Client: What surface does this nanobody cover on its target, a Tat pathway signal sequence domain protein?

Target sequence: MKKIIFVFLILASAYSFAAQKTLRTVEKCRVTSRGMTKDGKRFANCVSLQSGKTFNFTGLVDQTYYKFSKGTVFKVYFYGNGNRNLTLETFDYIGN

Starting nanobody: EVQLVESGGGVVQPGGSLRLSCAASGFSISGYKMYWYRQAAGIERELIASISSSGKTAYVDSVKGRFTISRDNSENTMYLQMNSLRAEDTGLYYCASALDYGYRYQGPLQYYWGQGTLVTVSS

The two are predicted to dock like this:
Amino acid sequence: MKKIIFVFLILASAYSFAAQKTLRTVEKCRVTSRGMTKDGKRFANCVSLQSGKTFNFTGLVDQTYYKFSKGTVFKVYFYGNGNRNLTLETFDYIGN
Amino acid sequence: EVQLVESGGGVVQPGGSLRLSCAASGFSISGYKMYWYRQAAGIERELIASISSSGKTAYVDSVKGRFTISRDNSENTMYLQMNSLRAEDTGLYYCASALDYGYRYQGPLQYYWGQGTLVTVSS
Repeated sequence: MKKIIFVFLILASAYSFAAQKTLRTVEKCRVTSRGMTKDGKRFANCVSLQSGKTFNFTGLVDQTYYKFSKGTVFKVYFYGNGNRNLTLETFDYIGN
Repeated sequence: EVQLVESGGGVVQPGGSLRLSCAASGFSISGYKMYWYRQAAGIERELIASISSSGKTAYVDSVKGRFTISRDNSENTMYLQMNSLRAEDTGLYYCASALDYGYRYQGPLQYYWGQGTLVTVSS
């Protein structure tokens, strides 16, 4: 009986690992634009200074949105697929 | 006074395990997202794991499947279970929280940081 309970706990832990989100990073991302969608959600775009690719972050909270002024460079940590409609987890200020 | 105090670091061999703790005082962690960062010598500190107030987790690829972040709001403590440790996991491990910092006109999000706990993975 106790071994069966222990096996269930191990399986639950393995299942939890499989459901984990992967954080992605861009080391230096320069803000190119920001705005609001018609439904009032805040977004920002930045270009990676390493790859030249643009990344779109949606659903920004007020304090993040106002910090993401055009030209500012951040290290960004985020999740989501591709380069659009990404969720910003956190960021570090790099410079202008 | 807000404090975050990490503990549980030490010296382990490759393949070993450690469990880090982050005890918070001066605020309740229950409403806040919590983070683990690490810093290797000569490198900028990096985010490695996060846990939301509701318990949703995220990890960088280099630790995913080996490390588990967790929280115990009743003990006001966050944890990092580190398994299958490698030499590149060596570094100073910090816990952090972005507390009551929301000024629109000010710099980036302000985190409260612990002093860090050292993890050394060597044979």

Consultant: It lies across several strands and the neighbouring loops and helices. Numbering runs sequentially along each chain, without an antibody scheme. All structures and outcomes here are computed, not measured.

Client: Binder Y59, in CDR2, rests against target Q20 and makes backbone hydrogen bonds with K21 and L23. How would Y59->N change engagement?

Consultant: It weakens predicted engagement, and no reliable pose emerges. Asparagine could make the same backbone bonds, so the missing aromatic ring is the likely cause.

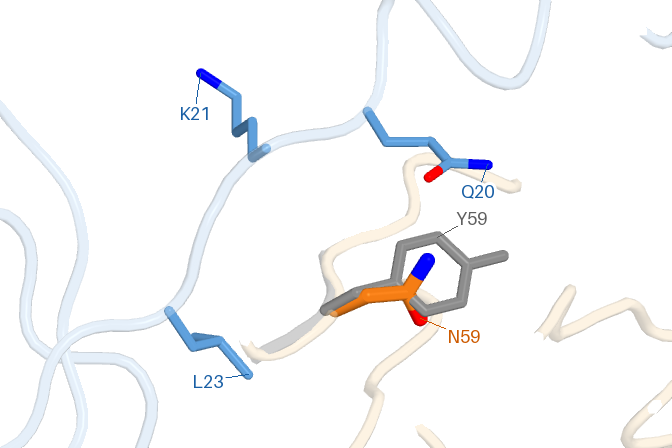
Y59->N overlaid on the earlier pose, with the old side chain gray, the new one orange, and target Q20, K21 and L23 blue. Throughout, dashed lines are the polar contacts of just the one model drawn; the text follows the consensus of the predictions, so the two can differ.

Client: Nearby, binder T57 pairs its backbone with target K21. Does T57->A disrupt association?

Consultant: No, predicted association is essentially unaffected. Alanine keeps that bond, suggesting the threonine side chain is dispensable. The start remains the running best.

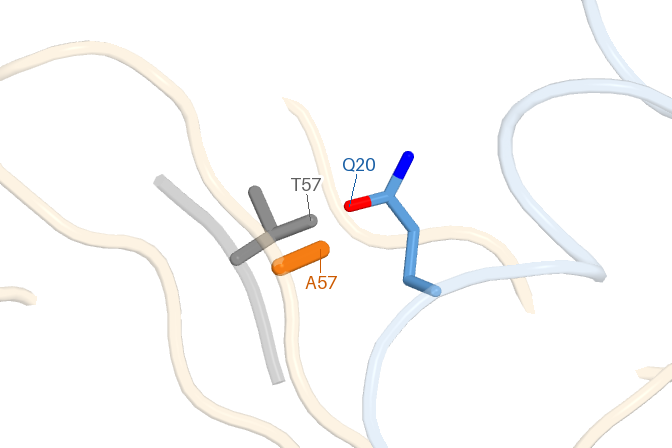
T57->A beside target Q20.

Client: In CDR3, Y111 hydrogen-bonds to target T90. Is Y111->G favourable or unfavourable for binding?

Consultant: Neither; it is predicted to be neutral. The bond goes and the pose shifts, bringing binder K64 against target T22 and binder K56 near the like-charged target K21. Gains and losses may cancel.

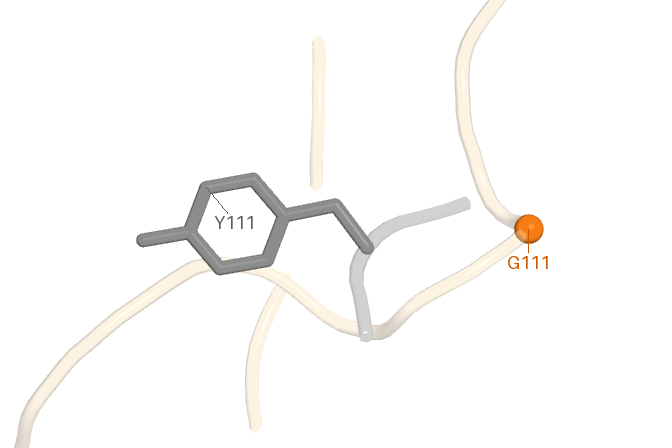
Y111->G, with the old binder overlaid on the new pose.

Client: G102, also in CDR3, has no lasting target contact. How would G102->I change engagement?

Consultant: Modelled engagement stays about the same. Isoleucine finds no partner either, which probably explains why.

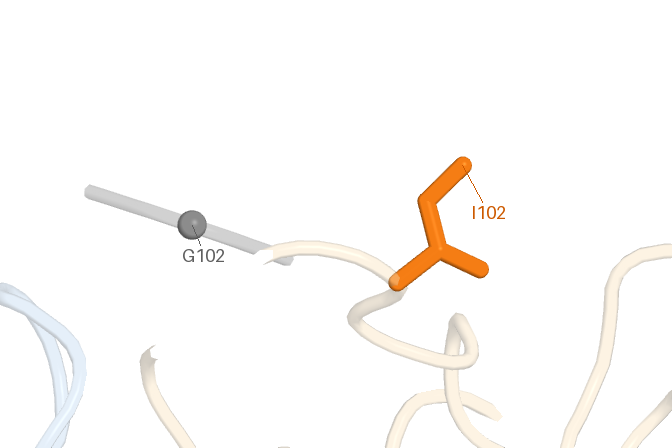
G102->I, with the old binder overlaid on the new pose.

Client: Back at binder T57, backbone partner of target K21, does T57->E disrupt association?

Consultant: No, predicted association holds about level. Glutamate only grazes target Q20 and K21, and binder Y35 loses its hydrogen bond to target E89, apparently at little cost.

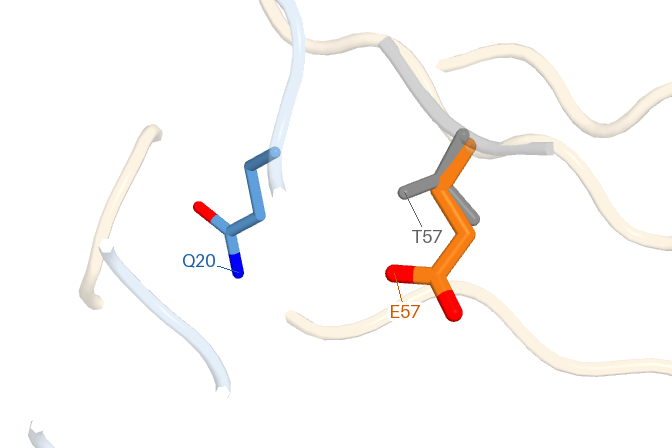
T57->E beside target Q20.

Client: K33, in CDR1, lies against target E89 and forms a salt bridge with it. Is K33->N favourable or unfavourable?

Consultant: Unfavourable, by prediction, and the binder cannot be placed with confidence. Shorter, uncharged asparagine cannot form a salt bridge, so the charge pair probably helps anchor the complex.

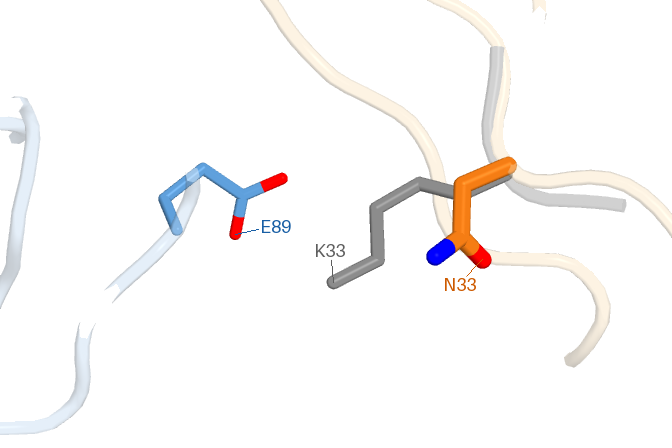
K33->N overlaid on the earlier pose, with target E89.

Client: Binder Y101, in CDR3, just brushes target Q63. How would Y101->K change engagement?

Consultant: It leaves predicted engagement roughly unchanged. Lysine makes no lasting contact, and there was seemingly little to lose.

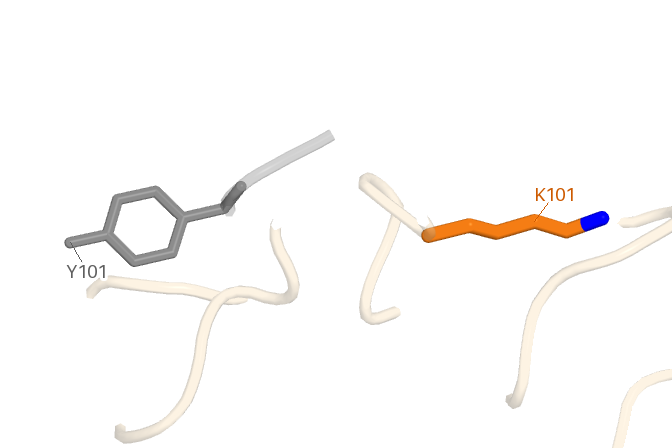
Y101->K, with the old binder overlaid on the new pose.

Client: Y35, in CDR1, leans on target E89 and hydrogen-bonds to it. Does Y35->D disrupt association?

Consultant: Yes, predicted association is disrupted, with no dependable pose. Aspartate removes the ring and would put a negative charge near E89, so repulsion is plausible.

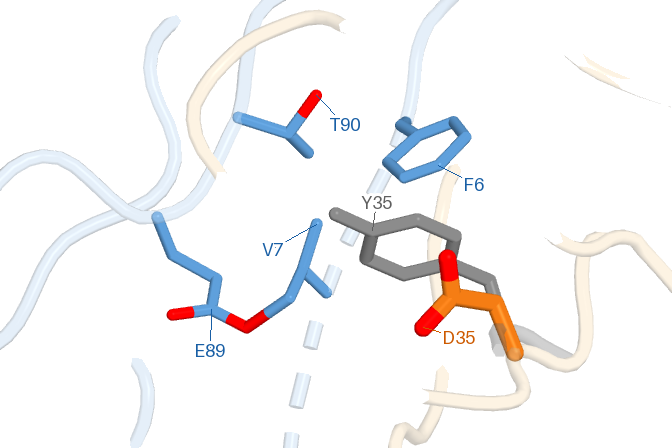
Y35->D with target F6, V7, E89 and T90.

Client: Is T57->W, at the binder's backbone link to target K21, favourable or unfavourable?

Consultant: Unfavourable in the prediction, leaving the pose uncertain. Since alanine and glutamate are tolerated, tryptophan may simply be too bulky beside the paired backbones.

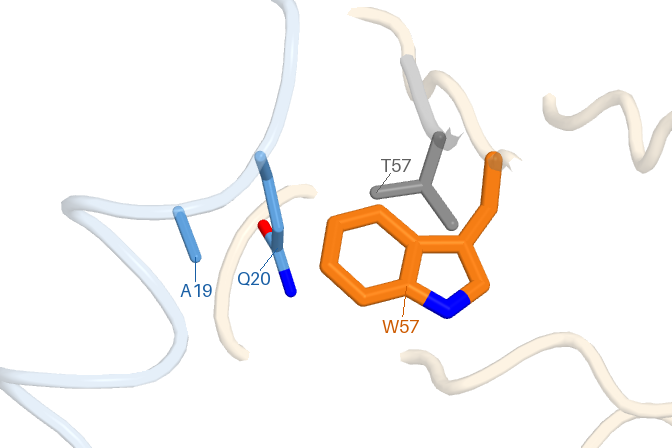
T57->W beside target A19 and Q20.

Client: How would Y101->E change engagement, given that tyrosine's light touch on target Q63?

Consultant: Computed engagement is about the same. Glutamate finds no lasting partner, though binder L47 gains a backbone hydrogen bond to target Y77. Position 101 seems indifferent to either charge, and the start is still the running best.

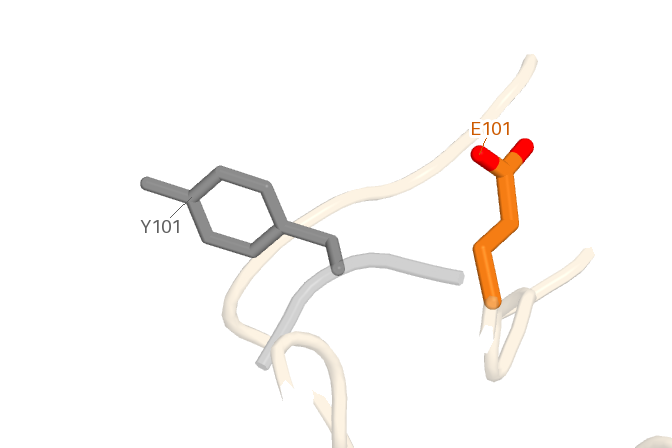
Y101->E, with the old binder overlaid on the new pose.

Client: Q110, in CDR3, has no persistent contact with the target. Does Q110->P disrupt association?

Consultant: No, predicted association is greatly promoted, making this the running best. Proline only skims target T90, but the pose shifts: binder Q106 gains backbone-to-backbone hydrogen bonds with target G59 and V61, and binder L47 a backbone bond to target Y77. Proline restricts backbone rotation, so it may hold CDR3 in a shape that fits the target loop.

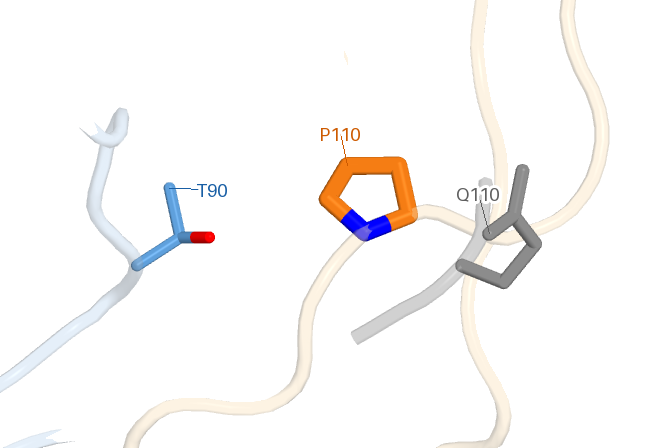
Q110->P near target T90, with the old binder overlaid on the new pose.

Client: With P110 carried forward, binder Y105 sits against target V61. Is Y105->I favourable or unfavourable?

Consultant: Strongly unfavourable, as modelled. Isoleucine loses the contact. Hydrophobicity alone seems insufficient; the ring's reach and broad face probably matter.

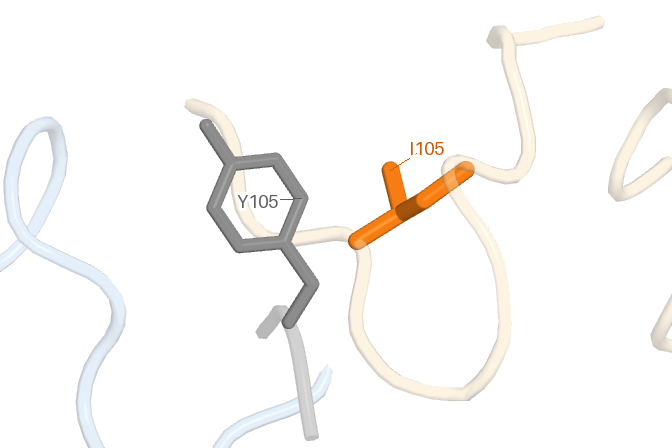
Y105->I, with the old binder overlaid on the new pose.

Client: S50, in CDR2, lightly touches target L23, Y79 and E89. How would S50->F change engagement?

Consultant: It sharply weakens predicted engagement. Phenylalanine presses against target Y79 and E89, while binder K33 loses its packing with E89 and binder Q106 its bonds to target G59 and V61. The ring probably wedges the surfaces apart.

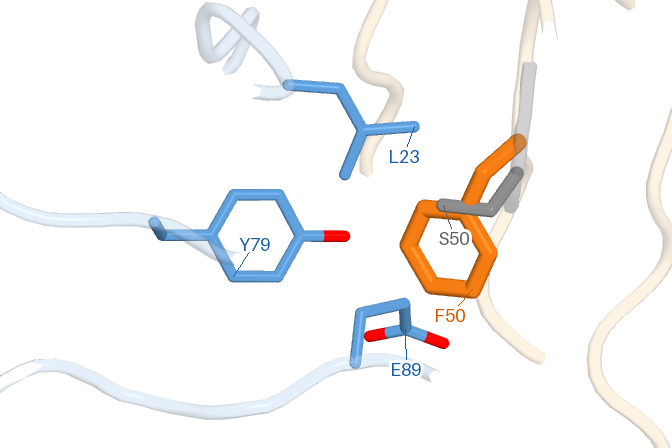
S50->F among target L23, Y79 and E89.

Client: K56, also in CDR2, grazes target A19. Does K56->S disrupt association?

Consultant: Yes, in the prediction. Serine still grazes A19, but binder G107 loses its backbone bond with target L88, and binder L109 its contact with target K67. The local contacts do not explain these CDR3 losses.

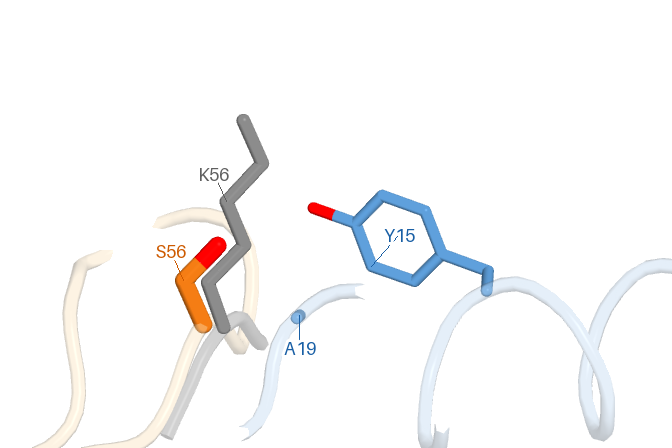
K56->S beside target Y15 and A19.

Client: R104, in CDR3, makes slight contact with target G59. Is R104->K favourable or unfavourable?

Consultant: Unfavourable for predicted binding. Lysine brushes target V61 instead, binder P108 loses its backbone bond to target T90, and binder L109 leaves target K67. Charge is preserved, so arginine's shape may help support the loop.

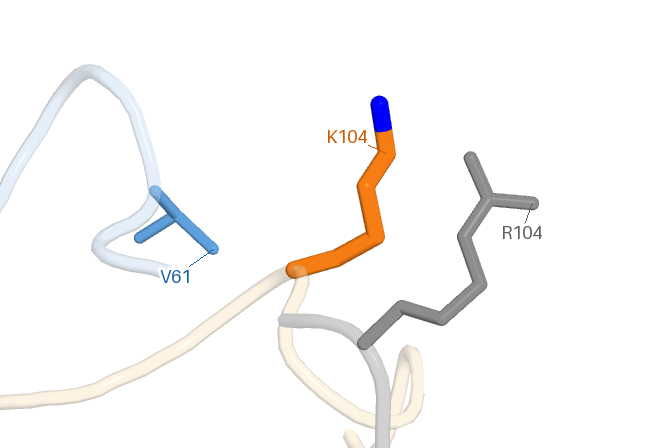
R104->K near target V61, with the old binder overlaid on the new pose.

Client: Binder P108 has that backbone hydrogen bond to target T90. How would P108->L change engagement?

Consultant: It strengthens predicted engagement and joins P110 in the running best. The T90 bond persists, although binder K33 and Y35 lose their packing against target E89, and Y35 its hydrogen bond too. Leucine offers a freer backbone and more nonpolar surface, but this round's contacts do not explain the gain.

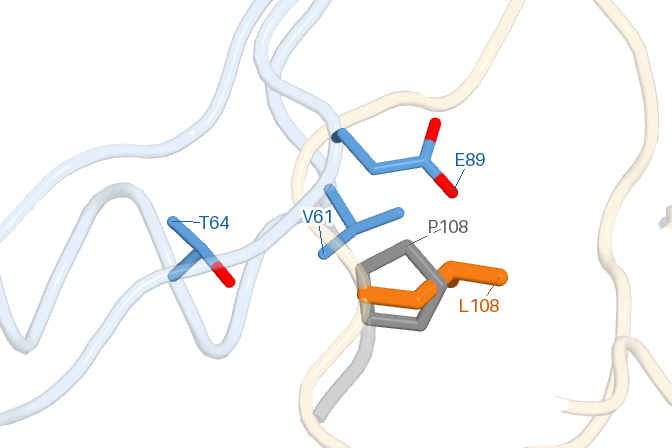
P108->L with target V61, T64 and E89.

Client: Binder Q106 pairs its backbone with target G59 and V61 and rests on T87. Does Q106->S disrupt association?

Consultant: No, predicted association is promoted, and the substitution is kept. Serine retains those contacts, hydrogen-bonds to the backbone of target T58 and nestles against L88. Binder Y101 and L108 now also meet target V61. The smaller side chain probably lets CDR3 settle closer.

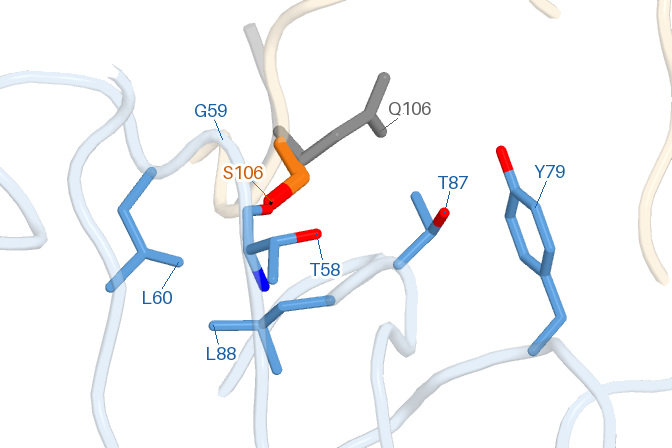
Q106->S among target T58, G59, L60, Y79, T87 and L88.

Client: Which design ranks highest overall?

Consultant: The one carrying Q106->S/P108->L/Q110->P, predicted to bind far better than the start, with a confidently modelled interface.

Its sequence: EVQLVESGGGVVQPGGSLRLSCAASGFSISGYKMYWYRQAAGIERELIASISSSGKTAYVDSVKGRFTISRDNSENTMYLQMNSLRAEDTGLYYCASALDYGYRYSGLLPYYWGQGTLVTVSS

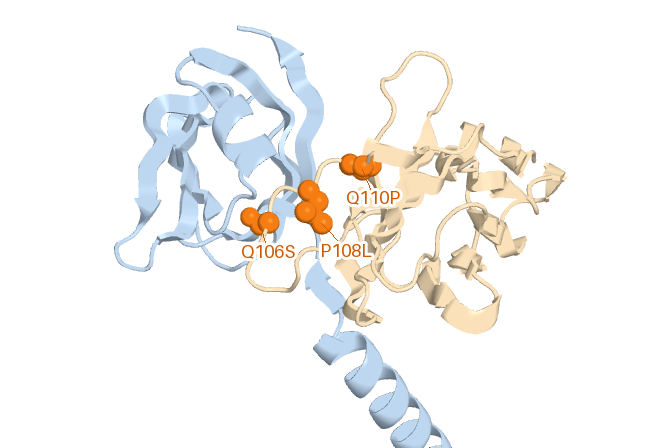
The final complex, with the target pale blue, the binder pale orange, and side chains differing from the start as orange spheres.

Client: What does this target want from a binder?

Consultant: The predictions favour backbone pairing in two places, plus a salt bridge. Binder T57 and Y59 pair with target K21 and L23, flanked by contacts from binder L47, A58, V60 and K64. In CDR3, S106 and G107 pair with target G59, V61 and L88. Binder K33 supplies the positive charge for target E89.

For the binder's side chains, they favour tyrosines at 59 and 105, small polar serines at 50 and 106, leucine at 108 and proline at 110, the last probably for loop shape. They also favour keeping K56 and R104, for less clear reasons. They argue against large aromatics at 50 or 57, aspartate at 35, and giving up the lysine at 33. Substitutions at 101, 102 and 111 matter little in the starting design, though that tolerance may not carry over once CDR3 has shifted.